The target is a ferric uptake regulator from Bacteroidota, a member of the Fur family of metal-sensing transcription regulators. The site lies near the C-terminal end of the chain shown, along a stretch of β-strand and the loop leading into it.

Target sequence: MASNAQHLLKSHQLRLTDMRMKVLDLFLARAEALSQNDLEQQLGKVDRITLYRTLRTFEEQGLIHKAMDGTDKQKYALCQHDCGQGAHHDHHAHFHCDTCGKTICVEDIAAPLIAPPPGFSVSETHLVIRGQCDQCH

Starting design, an 85-residue minibinder: QKERRREDLGKDWKIFLKIYIKLKGSNGKTAYFMFVFYFPGDGGGIRFLMEPRDEYEFEYELNDWLIKIILEFLKELKFFKDRKV

Structure prediction before any mutation:
Amino acid sequence: MASNAQHLLKSHQLRLTDMRMKVLDLFLARAEALSQNDLEQQLGKVDRITLYRTLRTFEEQGLIHKAMDGTDKQKYALCQHDCGQGAHHDHHAHFHCDTCGKTICVEDIAAPLIAPPPGFSVSETHLVIRGQCDQCH
Amino acid sequence: QKERRREDLGKDWKIFLKIYIKLKGSNGKTAYFMFVFYFPGDGGGIRFLMEPRDEYEFEYELNDWLIKIILEFLKELKFFKDRKV
Repeated sequence: MASNAQHLLKSHQLRLTDMRMKVLDLFLARAEALSQNDLEQQLGKVDRITLYRTLRTFEEQGLIHKAMDGTDKQKYALCQHDCGQGAHHDHHAHFHCDTCGKTICVEDIAAPLIAPPPGFSVSETHLVIRGQCDQCH
Repeated sequence: QKERRREDLGKDWKIFLKIYIKLKGSNGKTAYFMFVFYFPGDGGGIRFLMEPRDEYEFEYELNDWLIKIILEFLKELKFFKDRKV
């Protein structure tokens, strides 16, 4: 059976490898933002360098994006639509549950557009919403 | 199906909004700003932090630039307009 992961790799002109398939399957199954450590825990014995490179390739090709949630862990989330080139800057908000630690995309809330003060340019803008999710009430 | 459910955010949740802005200066210095909004009924406050070095915390301190950012963000967040502060 052709998986959604296989479809995503082909549509982004990426070769099918075991690592790429496994990582995408996790993103598709979990529906949440995942760090490299989260992926390592789920995948077991994996080459950390290969995993890091896989994540960077996926980000560069528009399959995943960085999901800022206010923690010290870099998490990534699957792009929901318009997973095209690097033009998907993901200006949407991310919600972080303070109880269970899950982070999800909130695609109908945009991060603000910022005019910087003199002498500065804006390199990043992130909107993070913190609270408890439905499962933690 | 393309959007997450707003209702997951708007029920009886205690909502904190944090806006992170990373600035890069011509002098090579970087600065992070974190704006924290408390909704609803939390007594109200805006906190401003500059990382990695300096921490600026101000309530009632008004800066034209910061006020513009806060007002434009609040104007764009229709979700939060319905929650009555």

The binder's first strand pairs with the target backbone between S121 and R130, and its helix lies against the target loop from I109 to P117. Every structure and every effect on binding described here is computed, not measured. Each trial edits the best design so far, called the parent, and is compared with it.

## Trial 1: I21K and L23V

Do I21K and L23V increase binding, decrease it or leave it unchanged? They are predicted to decrease it. In the parent's first strand, I21 rests on target I114, and L23 on target P117, F120 and V122. The variant cannot be placed reliably, so its contacts are unknown. A charge and a shorter side chain may both suit this nonpolar surface poorly. The parent stays.

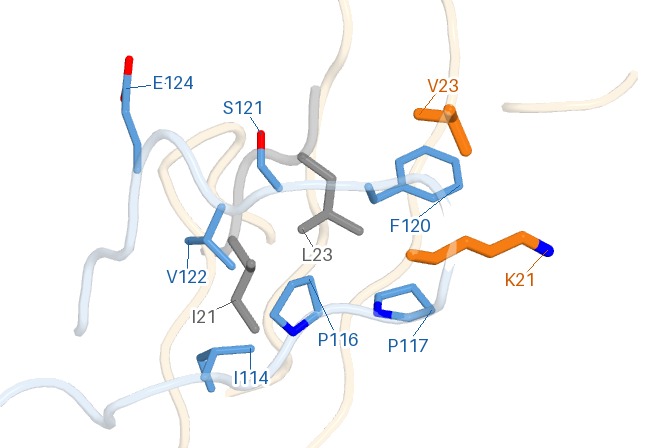
I21K and L23V, laid onto the parent's pose near target I114, P117, F120 and V122, with old side chains gray, new ones orange and target residues blue. Dashes in these pictures mark polar contacts in a single prediction; only those that persist from model to model count as bonds in the text.

## Trial 2: K14E

What would you expect K14E to do to the strength of binding, if anything? It is predicted to strengthen it. This loop residue only grazes target R130 and G131, as either lysine or glutamate, and the pose shifts. A negative charge may be more welcome near the arginine, although no salt bridge appears. K14E is carried forward.

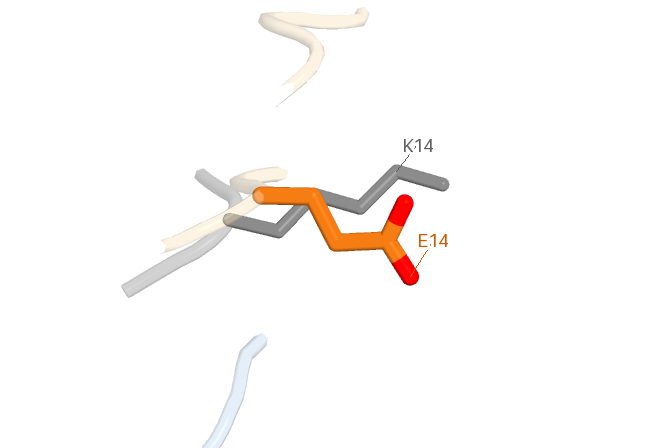
The K14E edit, with no target residue near enough to be drawn.

## Trial 3: F73L

How would you summarise the consequence of F73L? Reduced binding is predicted. From the helix, F73 covers target P112 and I114, whereas leucine reaches only P112. The broad ring seems better able to span these two nonpolar side chains. F73 is kept.

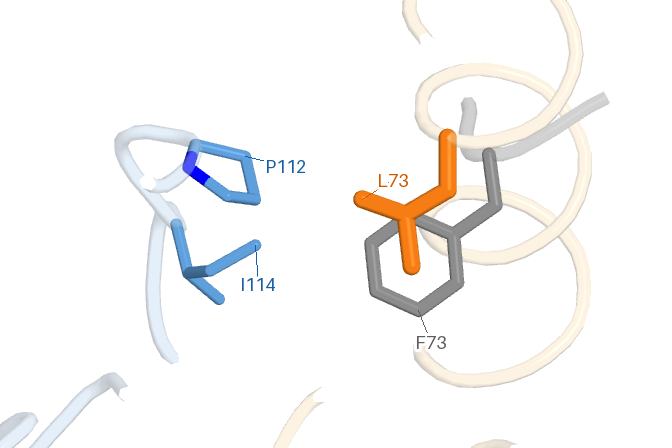
F73L beside target P112 and I114.

## Trial 4: L9M and L23A

Is binding higher, lower or the same with L9M and L23A? It is predicted to be much lower. Loop residue L9 has no lasting target contact in the parent, while L23 sits against target P117, F120 and V122. No trustworthy pose emerges for the variant. Alanine is probably too small for that patch, though both shortenings of L23 come with a second edit. Neither change is kept.

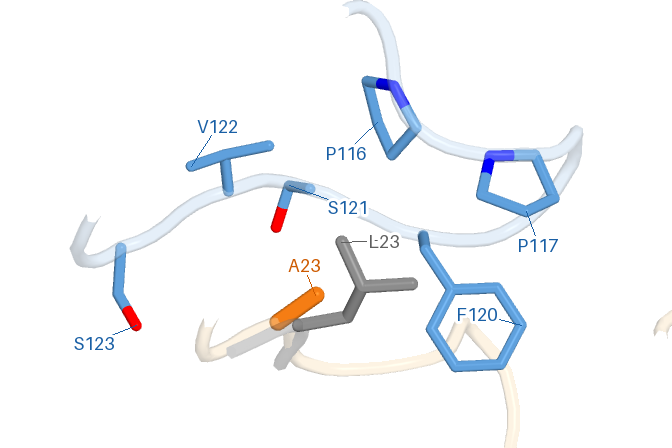
L23A near target P117, F120 and V122.

## Trial 5: S26K and W65F

What might S26K and W65F do to binding? They are expected to weaken it greatly. Loop residue S26 makes a backbone hydrogen bond with target G119. On the helix, W65 lies against target I114, P116 and P117 and hydrogen-bonds to the backbone of A115. The variant's pose is uncertain, but phenylalanine is smaller and lacks the indole NH needed for that bond, making W65F the likelier cause. The parent stands.

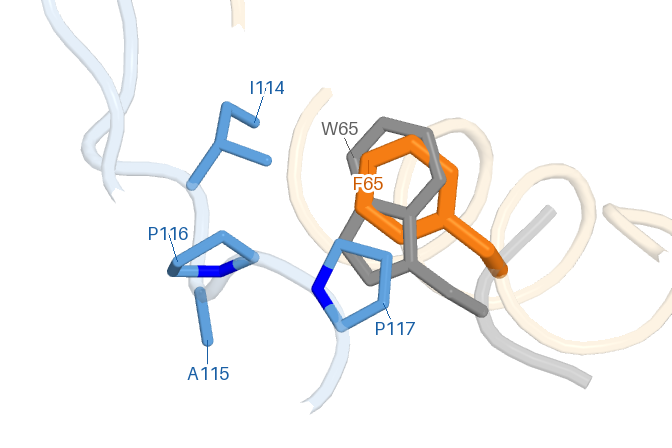
W65F beside target I114, A115, P116 and P117.

## Trial 6: R4L and E14Q

What is the consequence of R4L with E14Q? Sharply reduced binding is predicted. Both lie in loops: position 4 has no settled target contact before or after, and position 14 still only brushes target R130 and G131. The contacts do not explain the loss. It fits a preference for negative charge at 14, but R4L could also be responsible. Both edits are dropped.

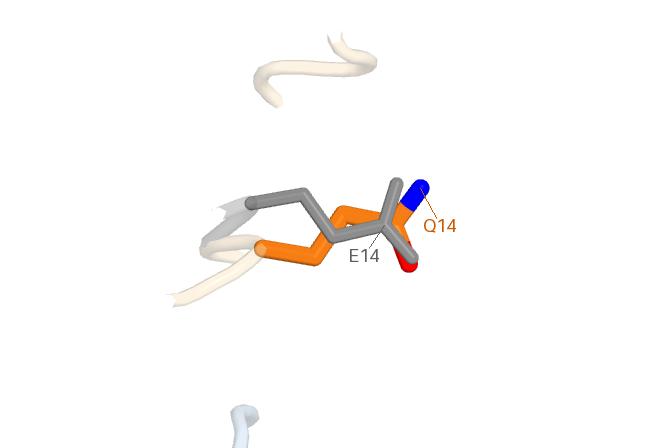
The E14Q edit, with no target residue within drawing range.

## Trial 7: I15A

Does I15A raise binding, lower it or leave it alone? It lowers predicted binding greatly. At the start of the first strand, I15 lightly touches target I129 and R130, and alanine does the same while also grazing G131. The pose shifts, giving binder R4 a salt bridge with target D134 and bringing binder R6 against target D108 and I109. These gains do not compensate, perhaps because a bulky side chain at 15 helps seat the strand. I15 stays.

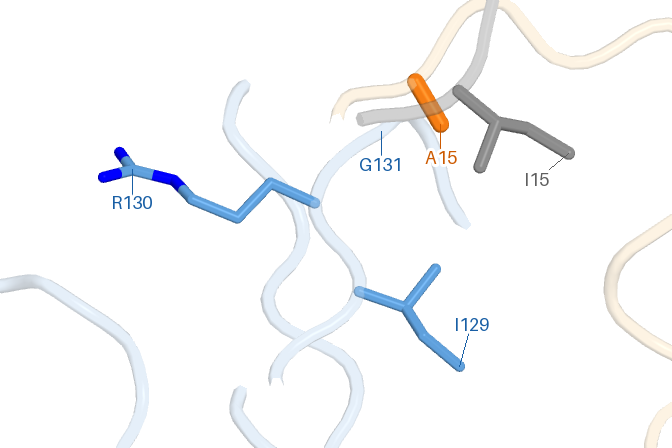
I15A near target I129, R130 and G131.

## Trial 8: F16L and L62I

What would you expect of F16L with L62I? Probably little change in predicted binding. Strand position 16 keeps its backbone hydrogen bond with target R130, which needs no ring. On the helix, L62 contacts target P117 and F120, while isoleucine retains only P117. Binder F73 gains target A111, but binder K18 leaves target R130 and binder K24 loses a hydrogen bond to target S121. The parent is retained.

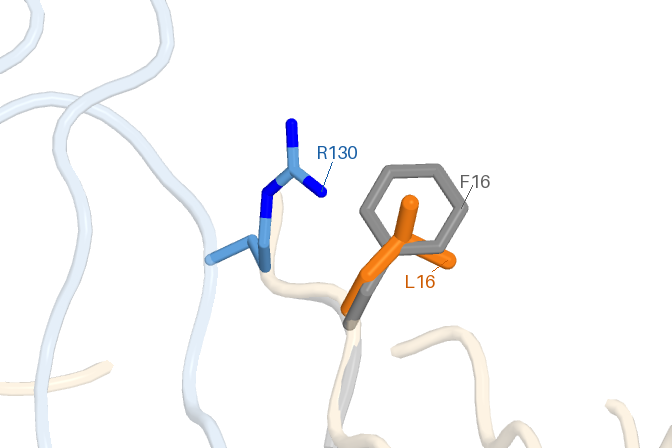
F16L beside target R130.

## Trial 9: E61F

How would you sum up the effect of E61F? Greatly reduced binding is predicted. Helix residue E61 has no consistent target contact, and the variant yields no dependable pose, so the contacts offer no explanation. A large nonpolar ring in place of glutamate might disturb the binder's own structure. E61 is kept.

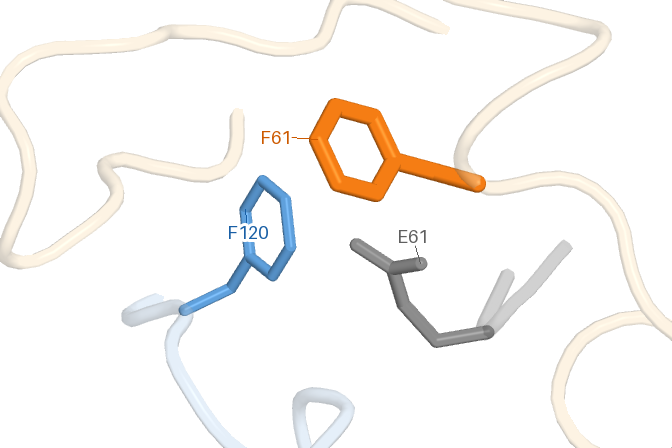
E61F, laid onto the parent's pose near target F120.

## Trial 10: I19F and K22V

Do I19F and K22V increase binding, decrease it or leave it unchanged? Predicted binding is essentially unchanged. In the first strand, I19 contacts target P112 and L127, and phenylalanine adds I114, T125 and H126. Valine at 22 preserves the backbone pairing with target S123 and E124 and lies against both, but an additional hydrogen bond to S123 disappears. The edits may offset each other, or both may be neutral. Neither is adopted.

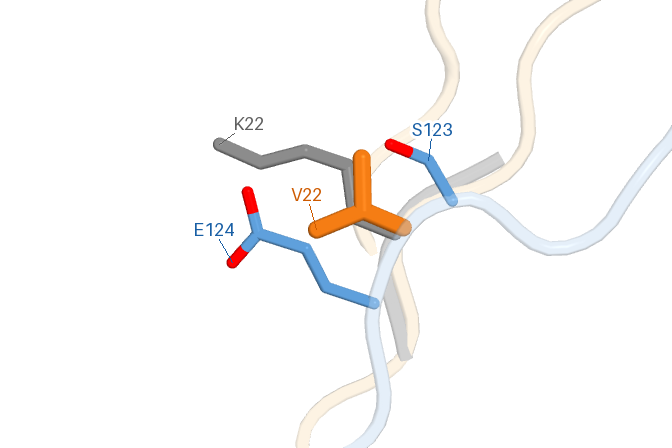
K22V beside target S123 and E124.

## Trial 11: K18Q and I21V

What are K18Q and I21V likely to do to binding? They are predicted to strengthen it. Strand residue K18 holds a positive charge close to target R130. Glutamine keeps the contact with R130 and the backbone bond to target V128 without that repulsion, which plausibly explains the gain, though it is not tested alone. V21 still rests on target I114, as isoleucine does. Binder F16 gains contact with target R130, while binder W65 loses target I114. Both edits are carried forward.

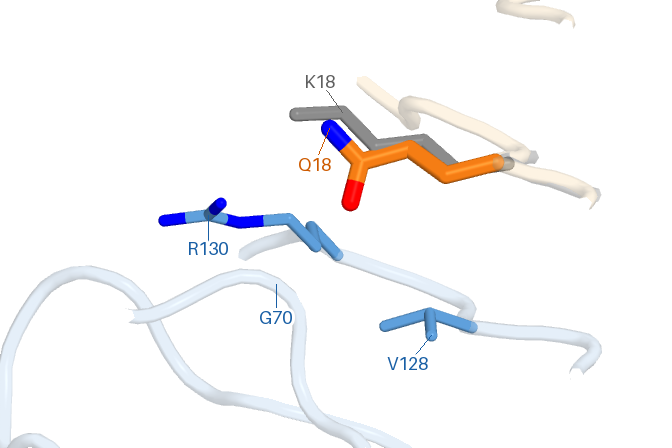
K18Q with target G70, V128 and R130.

## Trial 12: F33I and L62I

What follows for binding from F33I with L62I? A large reduction is predicted. Position 33, in the binder's second strand, makes no regular target contact in either form. Helix position 62 now loses both target P117 and F120, and binder Q18 and F73 lose target R130 and I114 respectively. Since L62I is tolerated alongside F16L, F33I or the combination may be upsetting the packing that positions the helix. The parent stays.

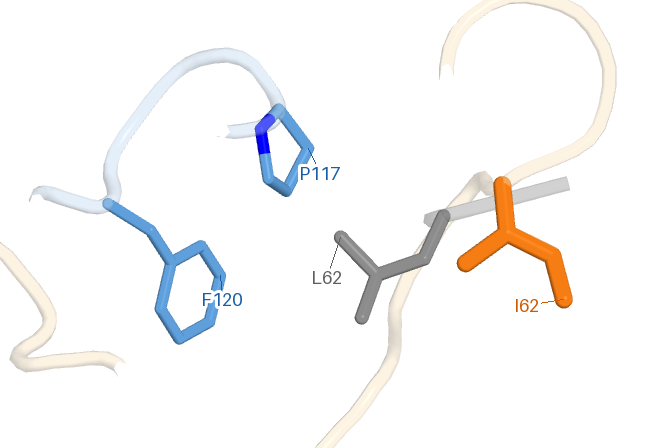
L62I near target P117 and F120.

## Trial 13: L17G and Y56F

Does binding rise, fall or hold with L17G and Y56F? It is predicted to fall steeply. Strand residue L17 sits against target I129, whereas glycine only skims V128 and I129. Loop position 56 gains a contact with target F120, but binder F73 trades target P112 and I114 for L127. Glycine removes a nonpolar side chain and tends to destabilise strands, so it is the more plausible cause. Both edits are discarded.

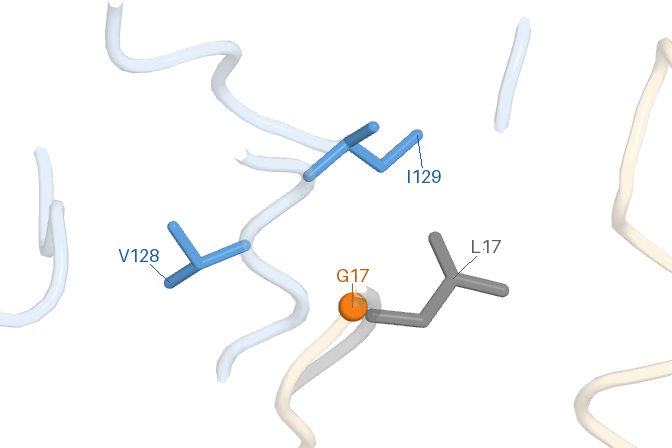
L17G beside target V128 and I129.

## Trial 14: K24I

What, if anything, would you expect K24I to do? Probably nothing, according to the prediction. At the end of the first strand, isoleucine keeps the backbone pairing with target S121 and swaps a further hydrogen bond to S121 for contact with target S123. The backbone seems to matter more here than the lysine's charge. The parent keeps K24.

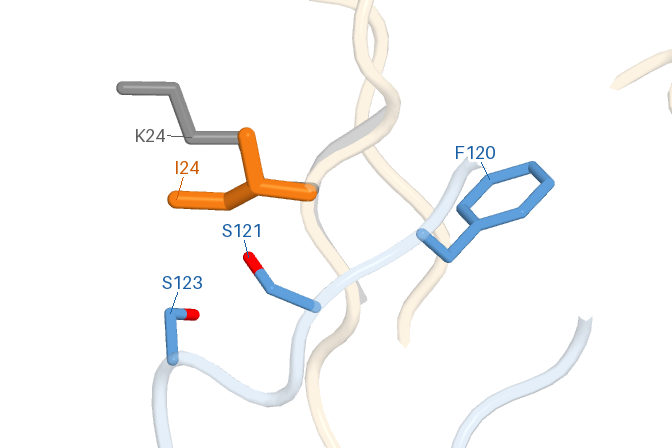
K24I near target F120, S121 and S123.

## Trial 15: K22F and E76V

How would you describe the consequence of K22F with E76V? Much reduced binding is predicted. Phenylalanine keeps the strand's hydrogen bonds with target S123 and E124 and reaches H126, but forfeits this parent's salt bridge from K22 to E124. On the helix, E76 only grazes target P112, while valine settles on target L127, and binder F73 loses both P112 and I114. Because K22V is tolerated alongside I19F, the disturbed helix contacts may matter more than the lost charge. Neither edit is kept.

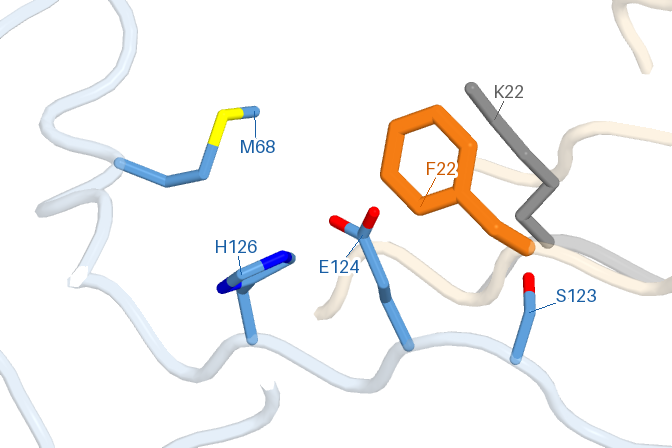
K22F among target M68, S123, E124 and H126.

## Trial 16: K24Y and E61I

Is binding increased, decreased or unchanged by K24Y and E61I? The prediction is a decrease. Tyrosine at strand position 24 makes the same exchange as isoleucine, keeping the pairing with target S121 and adding contact with S123. Helix position 61 goes from no contact to brushing target P117, and binder F73 loses target I114. The neutral K24I and unfavorable E61F results point toward E61I, without isolating it. The parent stands.

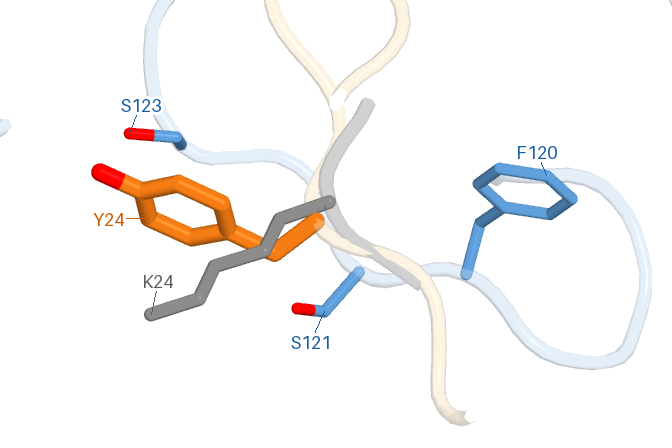
K24Y near target F120, S121 and S123.

## Trial 17: I15L and L77Y

What would you expect I15L and L77Y to do to binding? They are predicted to strengthen it greatly. Strand position 15 goes from grazing target I129 and R130 to grazing only R130. On the helix, L77 has no stable contact in this parent, while tyrosine lightly touches target A110, P112 and L127. Elsewhere, binder L9 gains target F95, binder W13 hydrogen-bonds to target H137, and binder F16 loses side-chain contact with target R130. The benefit may come from better seating of the binder's N-terminal loop, and neither edit can be credited alone. Both are carried forward.

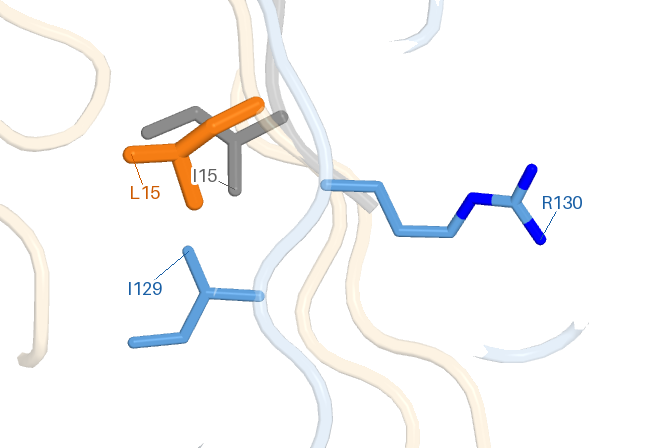
I15L beside target I129 and R130.

## Trial 18: E76A

What is the binding consequence of E76A? A large reduction is predicted. Helix residue E76 has no persistent target contact in the parent, and alanine just reaches target L127. The pose shifts: binder L15, W65 and F79 gain nonpolar contacts, but binder L9 leaves target F95 and binder W13 leaves target H137. Together with E76V, this suggests that glutamate helps maintain the pose indirectly. E76 stays.

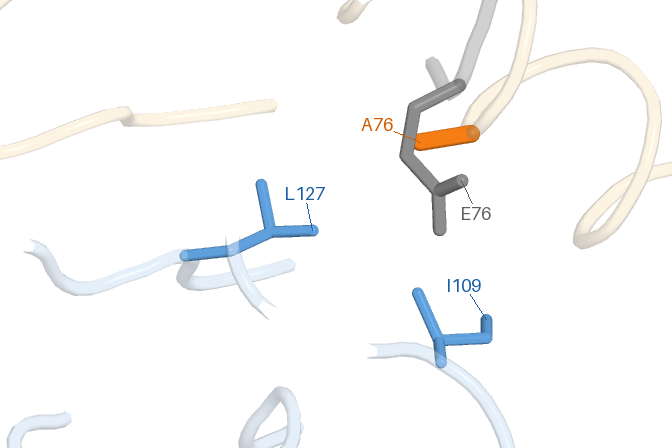
E76A near target I109 and L127, with the parent laid onto the new pose.

## Trial 19: Q1E and F80D

Do Q1E and F80D increase binding, decrease it or leave it unchanged? They are predicted to decrease it sharply. At the binder's N-terminus, Q1 loses only a faint contact with target A31. Helix residue F80 covers target I109 and I129, while aspartate contacts neither, and binder W13 also loses target H137. Replacing a ring with a small charged group at this nonpolar patch is the likelier cause. Neither edit is kept.

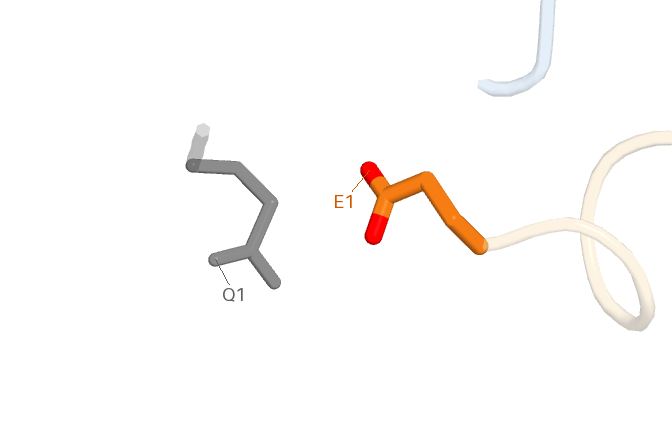
Q1E, with the parent laid onto the new pose and no target residue close enough to be drawn.

## The resulting design

The best design comes from trial 17 and carries K14E, I15L, K18Q, I21V and L77Y. Its modelled interface is confident, and it is predicted to bind far better than the starting design.

Final sequence: QKERRREDLGKDWELFLQIYVKLKGSNGKTAYFMFVFYFPGDGGGIRFLMEPRDEYEFEYELNDWLIKIILEFLKEYKFFKDRKV

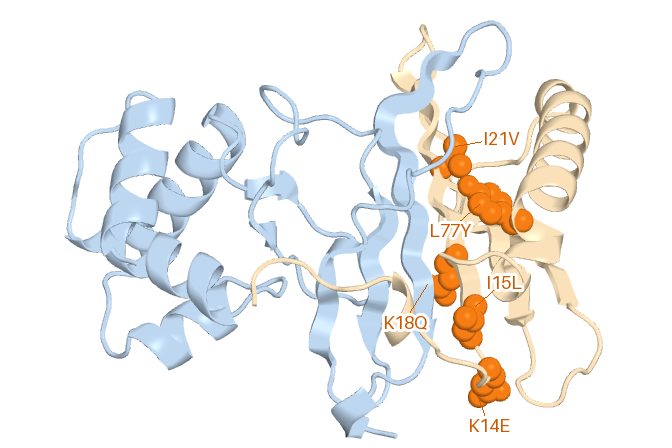
The whole final complex, with the target pale blue, the binder pale orange and side chains that differ from the start shown as orange spheres.

## What this target wants

The predictions favor a binder strand, here residues 16 to 24, whose backbone pairs with target S121 to R130. Nonpolar side chains along it meet the target's hydrophobic surface: L17 on L127 or I129, I19 on P112, V21 on I114, and L23 on P117, F120 and V122. Positions 16, 22 and 24, which pair through the backbone, tolerate some substitutions.

From the binder's helix, the predictions favor large aromatic residues: W65 against target P116 and P117 with its hydrogen bond to A115, F73 across P112 and I114, and F80 on I109 and I129. Near target R130, they favor glutamate at binder position 14 and glutamine at 18 over lysine. The best design also combines L15 with Y77, and holds binder L9 against target F95 and binder W13 against target H137.

The predictions argue against shrinking or charging the main nonpolar contacts, trimming position 15 to alanine, and replacing E61 or E76 with nonpolar residues, even though those glutamates make little direct contact. Extra contacts alone do not ensure better predicted binding, and several of these preferences rest on paired edits and remain inferences.